Q: The target is an ArsR-type helix-turn-helix protein from Actinomycetota: MTCCRPAVRELSAEQAEAHAAVLKALADPMRLRLLSHLAAQDCAAVCSCDLVDRLGISQPTVSHHIKRLVDAGLVTREKRGRWAHYTVVPEAFAPLREVLSFG

The starting binder is a nanobody: DVQLVESGGGLVQAGGSLRLSCAASGFTVSKNNMYWGRQAPGKGREWVSGIQPRGKLEYYASSVKGRFTISRDNAKNTLYLQMNNLKPEDTALYYCATNGPDENDGPQGTLYWGQGTQVTVSS

Co-folded model of the target and the binder:
Amino acid sequence: MTCCRPAVRELSAEQAEAHAAVLKALADPMRLRLLSHLAAQDCAAVCSCDLVDRLGISQPTVSHHIKRLVDAGLVTREKRGRWAHYTVVPEAFAPLREVLSFG
Amino acid sequence: DVQLVESGGGLVQAGGSLRLSCAASGFTVSKNNMYWGRQAPGKGREWVSGIQPRGKLEYYASSVKGRFTISRDNAKNTLYLQMNNLKPEDTALYYCATNGPDENDGPQGTLYWGQGTQVTVSS
Repeated sequence: MTCCRPAVRELSAEQAEAHAAVLKALADPMRLRLLSHLAAQDCAAVCSCDLVDRLGISQPTVSHHIKRLVDAGLVTREKRGRWAHYTVVPEAFAPLREVLSFG
Repeated sequence: DVQLVESGGGLVQAGGSLRLSCAASGFTVSKNNMYWGRQAPGKGREWVSGIQPRGKLEYYASSVKGRFTISRDNAKNTLYLQMNNLKPEDTALYYCATNGPDENDGPQGTLYWGQGTQVTVSS
């Protein structure tokens, strides 16, 4: 019987802090819903107005959550004219998947 | 002003190596999420690798993992991409990127891109 066969070596204190920061950015129901919505659009650019309508929250609240995700390196924000484009960085999730791989 | 200048591209045969550099000014590389992206002819942009500030957390696209290594030199404020065992499908314009402050949108910032450096891998 094999319960925990991680491909990840023991974390240093510095590595644990880095992973914890990413996990804290994800530990919010609204941010998870926001990420799932972006993923459902095949990671195509999504305007903030669509997020307001879809998620039923104010523009300042969208901005707050986006900042948390951008600071964690999970989402990029690019302003093009009057519209902001939000894009998920799928590769940024790979280290977290490795750390959480129990089985 | 945020400025990113890539260099180190060129023509190389399959199996060869190149090291790309991204000289940054107007912000501190070690304090920001940094990325390498690429765009092949007729294709959209894709992320290749990234590195978190101050930590040792690095990540890679599955197509380059094990062959490419991202790093930075904090004293030179420079980001690097060491590319080994290059393949023709790695042919692309490579650029570095970061999210930085945008005076018109407050602390959310915007994505800044370098002009890119061309990498061409012949068979």

Where does it sit?

A: Numbering sequentially along each chain, CDR3 lies against the target strand T76 to K79, CDR1 near target D71 and G73, and CDR2 against the helices bearing target H19 and P95. All structures, and all gains or losses in binding, are computed rather than measured.

Q: Rank G109P, in CDR3, against the start: which binds more strongly?

A: The variant is predicted stronger and becomes the working design. Proline keeps glycine's backbone hydrogen bond to target R77 and adds packing against V70 and R77. Its ring may also steady the loop.

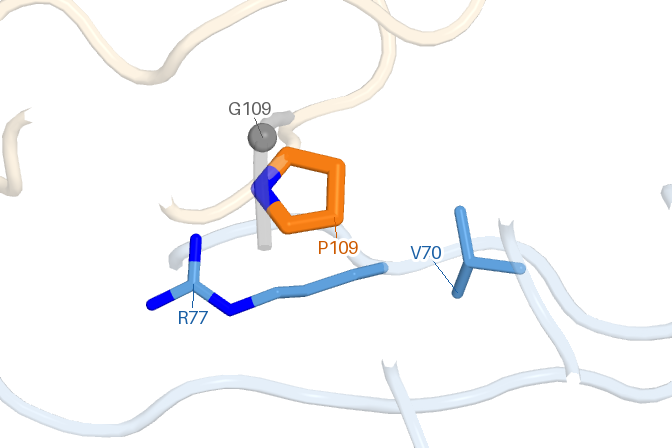
G109P beside target V70 and R77, with the old side chain gray, the new orange and target residues blue. These views use one predicted model apiece and draw its polar contacts as dashes; the discussion ignores those that don't recur across predictions.

Q: Is the L57S variant a stronger or weaker binder than the working design?

A: Weaker, by prediction. In CDR2, leucine rests against target A18 and H19, which serine hardly reaches. A small polar group probably covers this helix poorly.

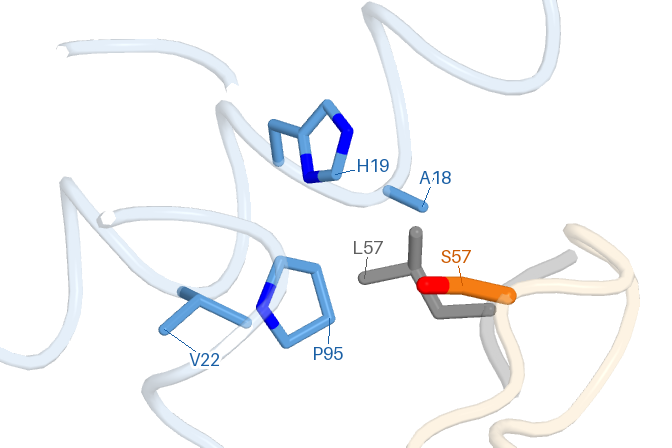
L57S with target A18, H19, V22 and P95.

Q: How does N33F, in CDR1, alter the interaction?

A: The modelled interaction is greatly diminished. Asparagine hydrogen-bonds to the backbone of target D71 and fits against G73. With phenylalanine, no reliable complex emerges; the ring cannot make that bond and may be too bulky.

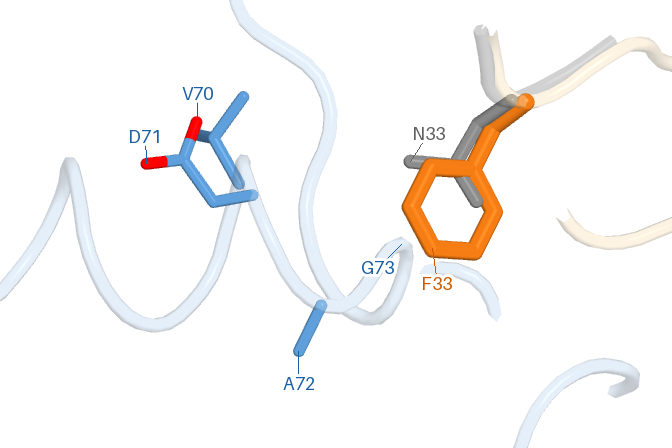
N33F with target V70, D71, A72 and G73.

Q: If the binder carried N33Q/Y35F/L57Y, would binding get stronger?

A: No, predicted binding stays about the same, so none is kept. Glutamine preserves asparagine's contacts, while binder F35 loses tyrosine's contact with target V89. Binder Y57 extends leucine's packing to target V22, P95 and L96 and hydrogen-bonds to the A92 backbone. Gains and losses may cancel.

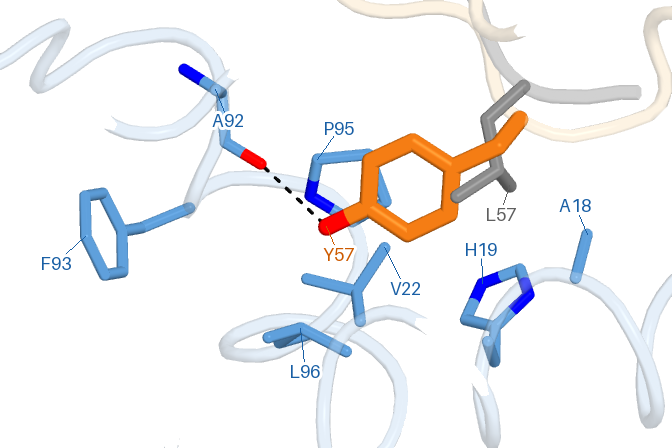
L57Y with target A18, H19, V22, A92, P95 and L96.

Q: Which binds more strongly, N99S or the working design?

A: The variant is predicted stronger and is carried forward. This CDR3 asparagine leans on target V70, whereas serine only grazes V70 and T76. Binder L111 gains contact with target E78, so a smaller residue may let the loop settle, though other contacts are lost.

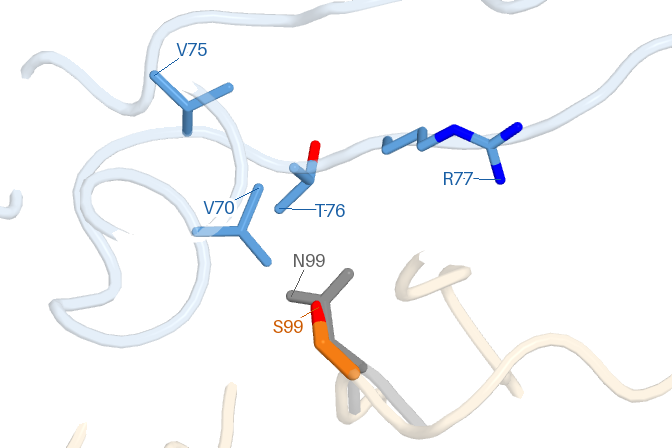
N99S with target V70, V75, T76 and R77.

Q: Is G55A stronger or weaker?

A: Neither; it is computed to be about on par, and glycine stays. This CDR2 position has no lasting target contact, and the added methyl merely brushes target E14 and A18.

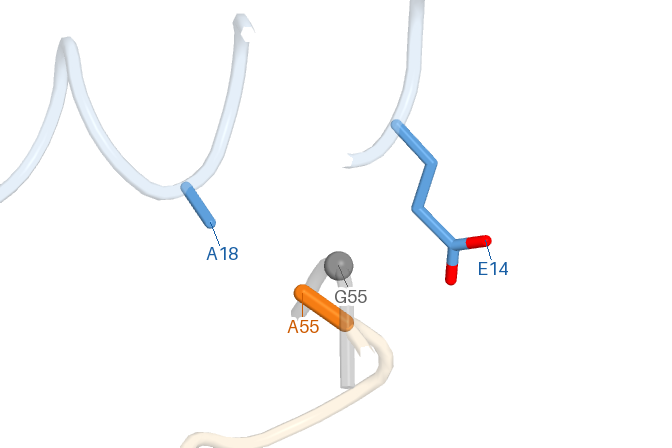
G55A with target E14 and A18.

Q: What does N33R do to the interaction?

A: It sharply diminishes predicted binding, leaving no dependable pose. Arginine can donate hydrogen bonds, but is probably too long for asparagine's place against target D71 and G73.

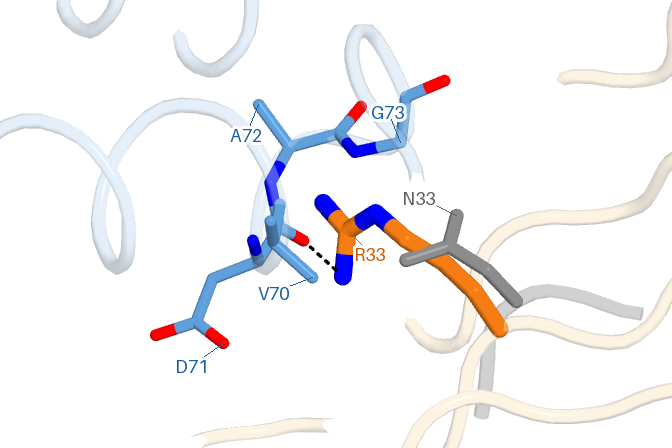
N33R with target V70, D71, A72 and G73.

Q: Would N33F strengthen binding now that the binder has S99?

A: No, it is again expected to weaken it greatly, and the binder cannot be placed with confidence. The CDR3 swap apparently does nothing to offset losing asparagine's bond to target D71.

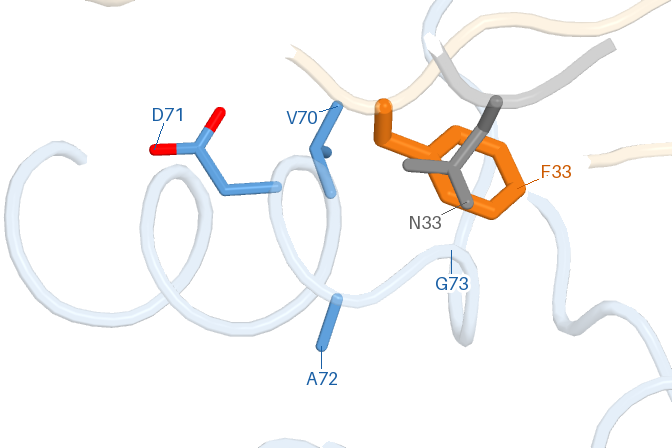
N33F beside target V70 through G73.

Q: How does L57I/S99T/Q108E rank against the working design?

A: The working design is predicted far stronger. Locally the swaps add contacts: isoleucine reaches target P95, threonine meets V70, and glutamate, where glutamine made little contact, forms a salt bridge with R77 and hydrogen bonds to S63 and Y86. However, binder D102 and D105 lose their salt bridges to target R77, and D102 approaches the like-charged target D71. The new acid may compete for that arginine, but this round isolates no swap.

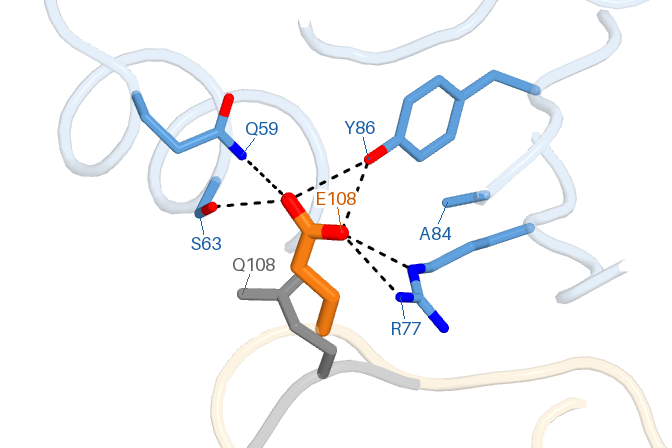
Q108E with target Q59, S63, R77, A84 and Y86.

Q: Is the P109G variant stronger or weaker?

A: Weaker in the prediction. Returning to glycine gives up packing against target K67, V70 and R77, along with the backbone hydrogen bond to R77. Proline stays.

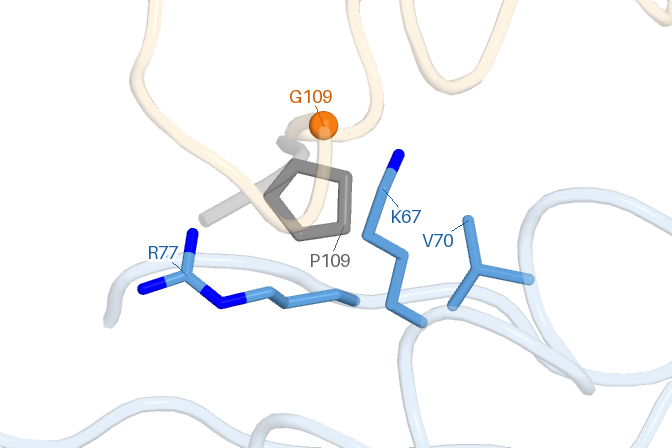
P109G with target K67, V70 and R77.

Q: How does Y35N/R54K/Y59I alter the interaction?

A: The computed interaction is much diminished, with no trustworthy pose. Beforehand, binder Y59 lies against target E91, A92 and P95, while binder Y35 and R54 make little or no contact. That makes losing Y59 a suspect, though the effects cannot be separated here.

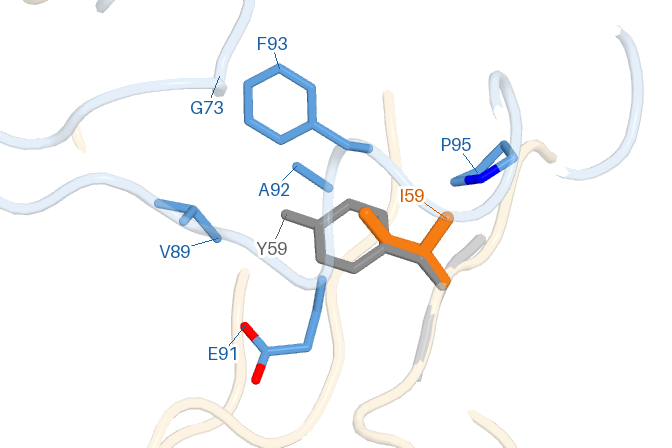
Y59I, laid onto the earlier design's pose, with target V89, E91, A92 and P95.

Q: If the binder carried N33Y, would it bind more strongly?

A: No, predicted binding falls steeply, and no convincing complex forms. Like phenylalanine, tyrosine probably cannot fit where asparagine meets target D71 and G73, despite its hydroxyl.

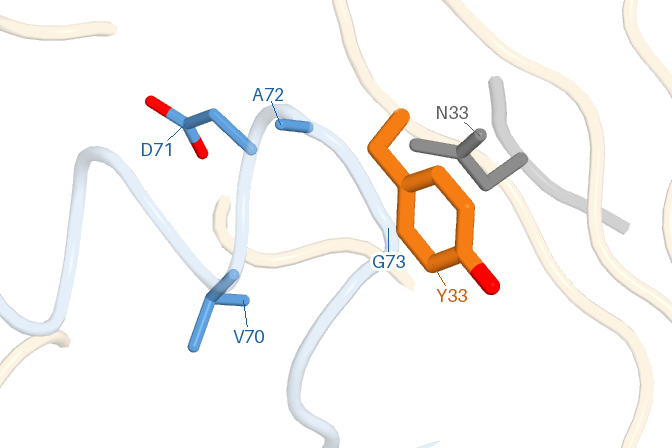
N33Y with target V70, D71, A72 and G73.

Q: Rank Q52L, in CDR2, against the working design.

A: The working design is predicted to bind more strongly. Glutamine only skims target V22 and A72, and leucine sits closer on A72. Yet contacts shift elsewhere: amid some gains, binder L57 loses target H19 and binder L111 loses target E78. Leucine may nudge the binder into a poorer fit.

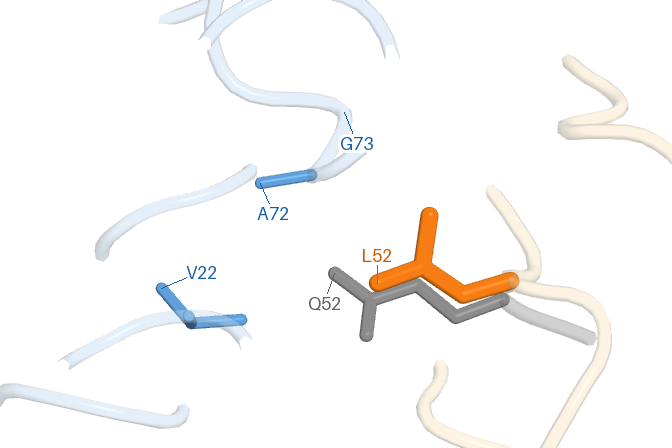
Q52L with target V22, A72 and G73.

Q: Is L57I alone stronger or weaker?

A: Stronger, by prediction, and it joins the working design. Isoleucine retains target A18 and H19 and adds Q15 and P95, so its branching seems to suit the space between these helices. The earlier triple's loss therefore probably involves S99T, Q108E or the combination.

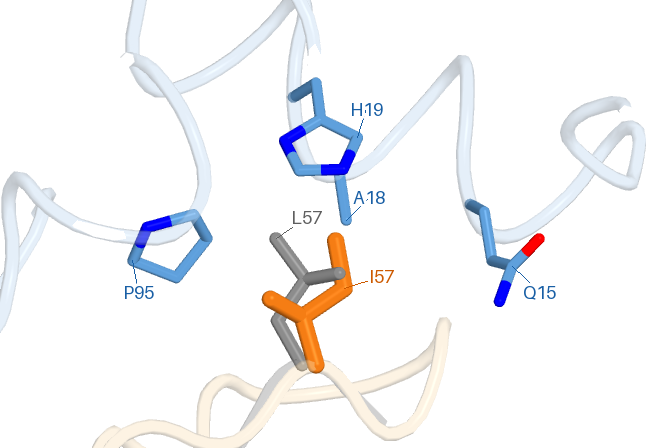
L57I with target Q15, A18, H19 and P95.

Q: How does Q108Y change the interaction?

A: The modelled interaction is diminished. Both side chains lie against target S63 and R77, but binder P109 loses its backbone hydrogen bond to R77 while binder T110 gains a bond to that residue's backbone. The ring may shift CDR3, though the contacts give no clear explanation.

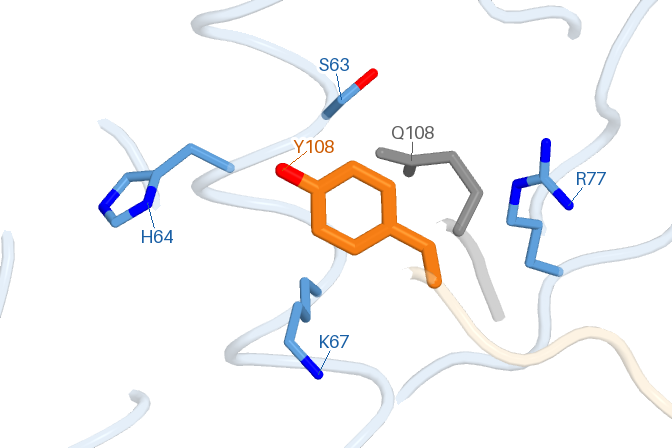
Q108Y with target S63, H64, K67 and R77.

Q: Would K56G/E58T/P107G make binding stronger?

A: Yes, it is predicted to, and all three swaps are kept. Binder position 56 has no steady contact either way, position 58 still only grazes target P95, and position 107 gives up a faint touch on target K67. The contacts do not explain the gain, and no single swap can take credit.

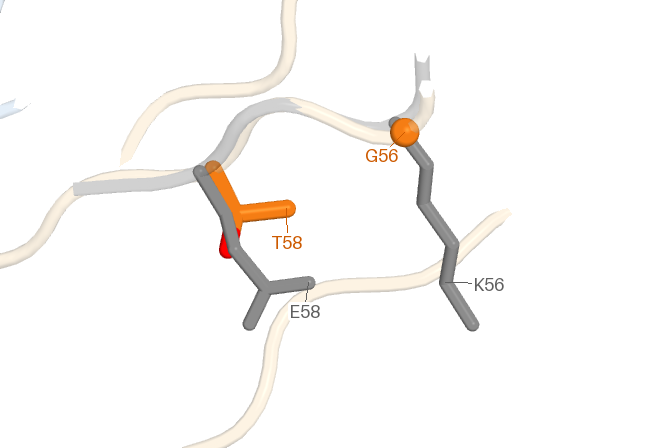
E58T and K56G, with no target residue close enough to draw.

Q: Which binds more strongly, Y59I alone or the working design?

A: The working design, by a wide predicted margin. Isoleucine still meets target E91, A92 and P95, but binder N33 and Y35 lose their packing on target G73 and V89, and binder R45 loses its salt bridge to target E78. Tyrosine's broad ring may help seat the whole nanobody.

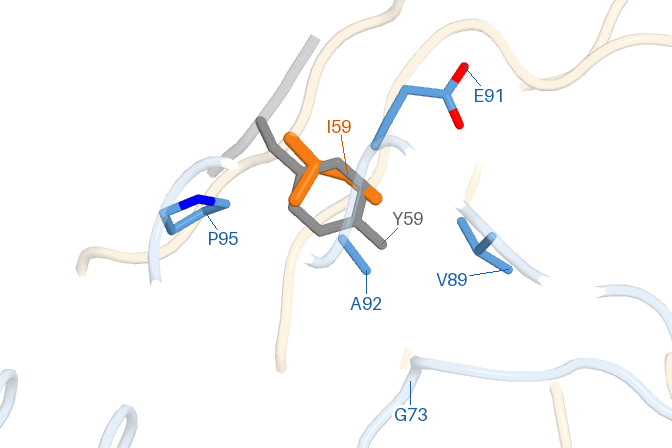
Y59I with target G73, V89, E91, A92 and P95.

Q: Which design ranks best overall?

A: The one carrying K56G/L57I/E58T/N99S/P107G/G109P, with a confidently modelled interface and far better predicted binding than the start: DVQLVESGGGLVQAGGSLRLSCAASGFTVSKNNMYWGRQAPGKGREWVSGIQPRGGITYYASSVKGRFTISRDNAKNTLYLQMNNLKPEDTALYYCATSGPDENDGGQPTLYWGQGTQVTVSS

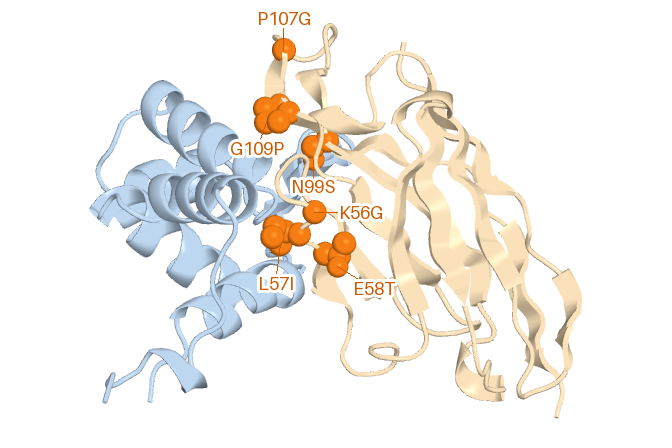
The final complex, target pale blue and binder pale orange, with side chains that differ from the start as orange spheres.

Q: What does this target want from a binder?

A: The predictions favor a compact amide at binder position 33 against the target D71 backbone, isoleucine at 57 between the helices, and tyrosine at 59 over target E91, A92 and P95. In CDR3 they favor a small serine at 99 and proline at 109 beside target V70.

The modelled interface also rests on binder residues never varied here. D105 pairs with target R77 and K79, L111 bonds backbone to backbone with R77, and the framework's R45 and W113 engage target E78.

The predictions argue against rings or arginine at binder position 33, leucine at 52, serine at 57, isoleucine at 59 and tyrosine at 108, and more tentatively against an acid at 108. An extra local contact seems worth little when it disturbs the rest of the interface.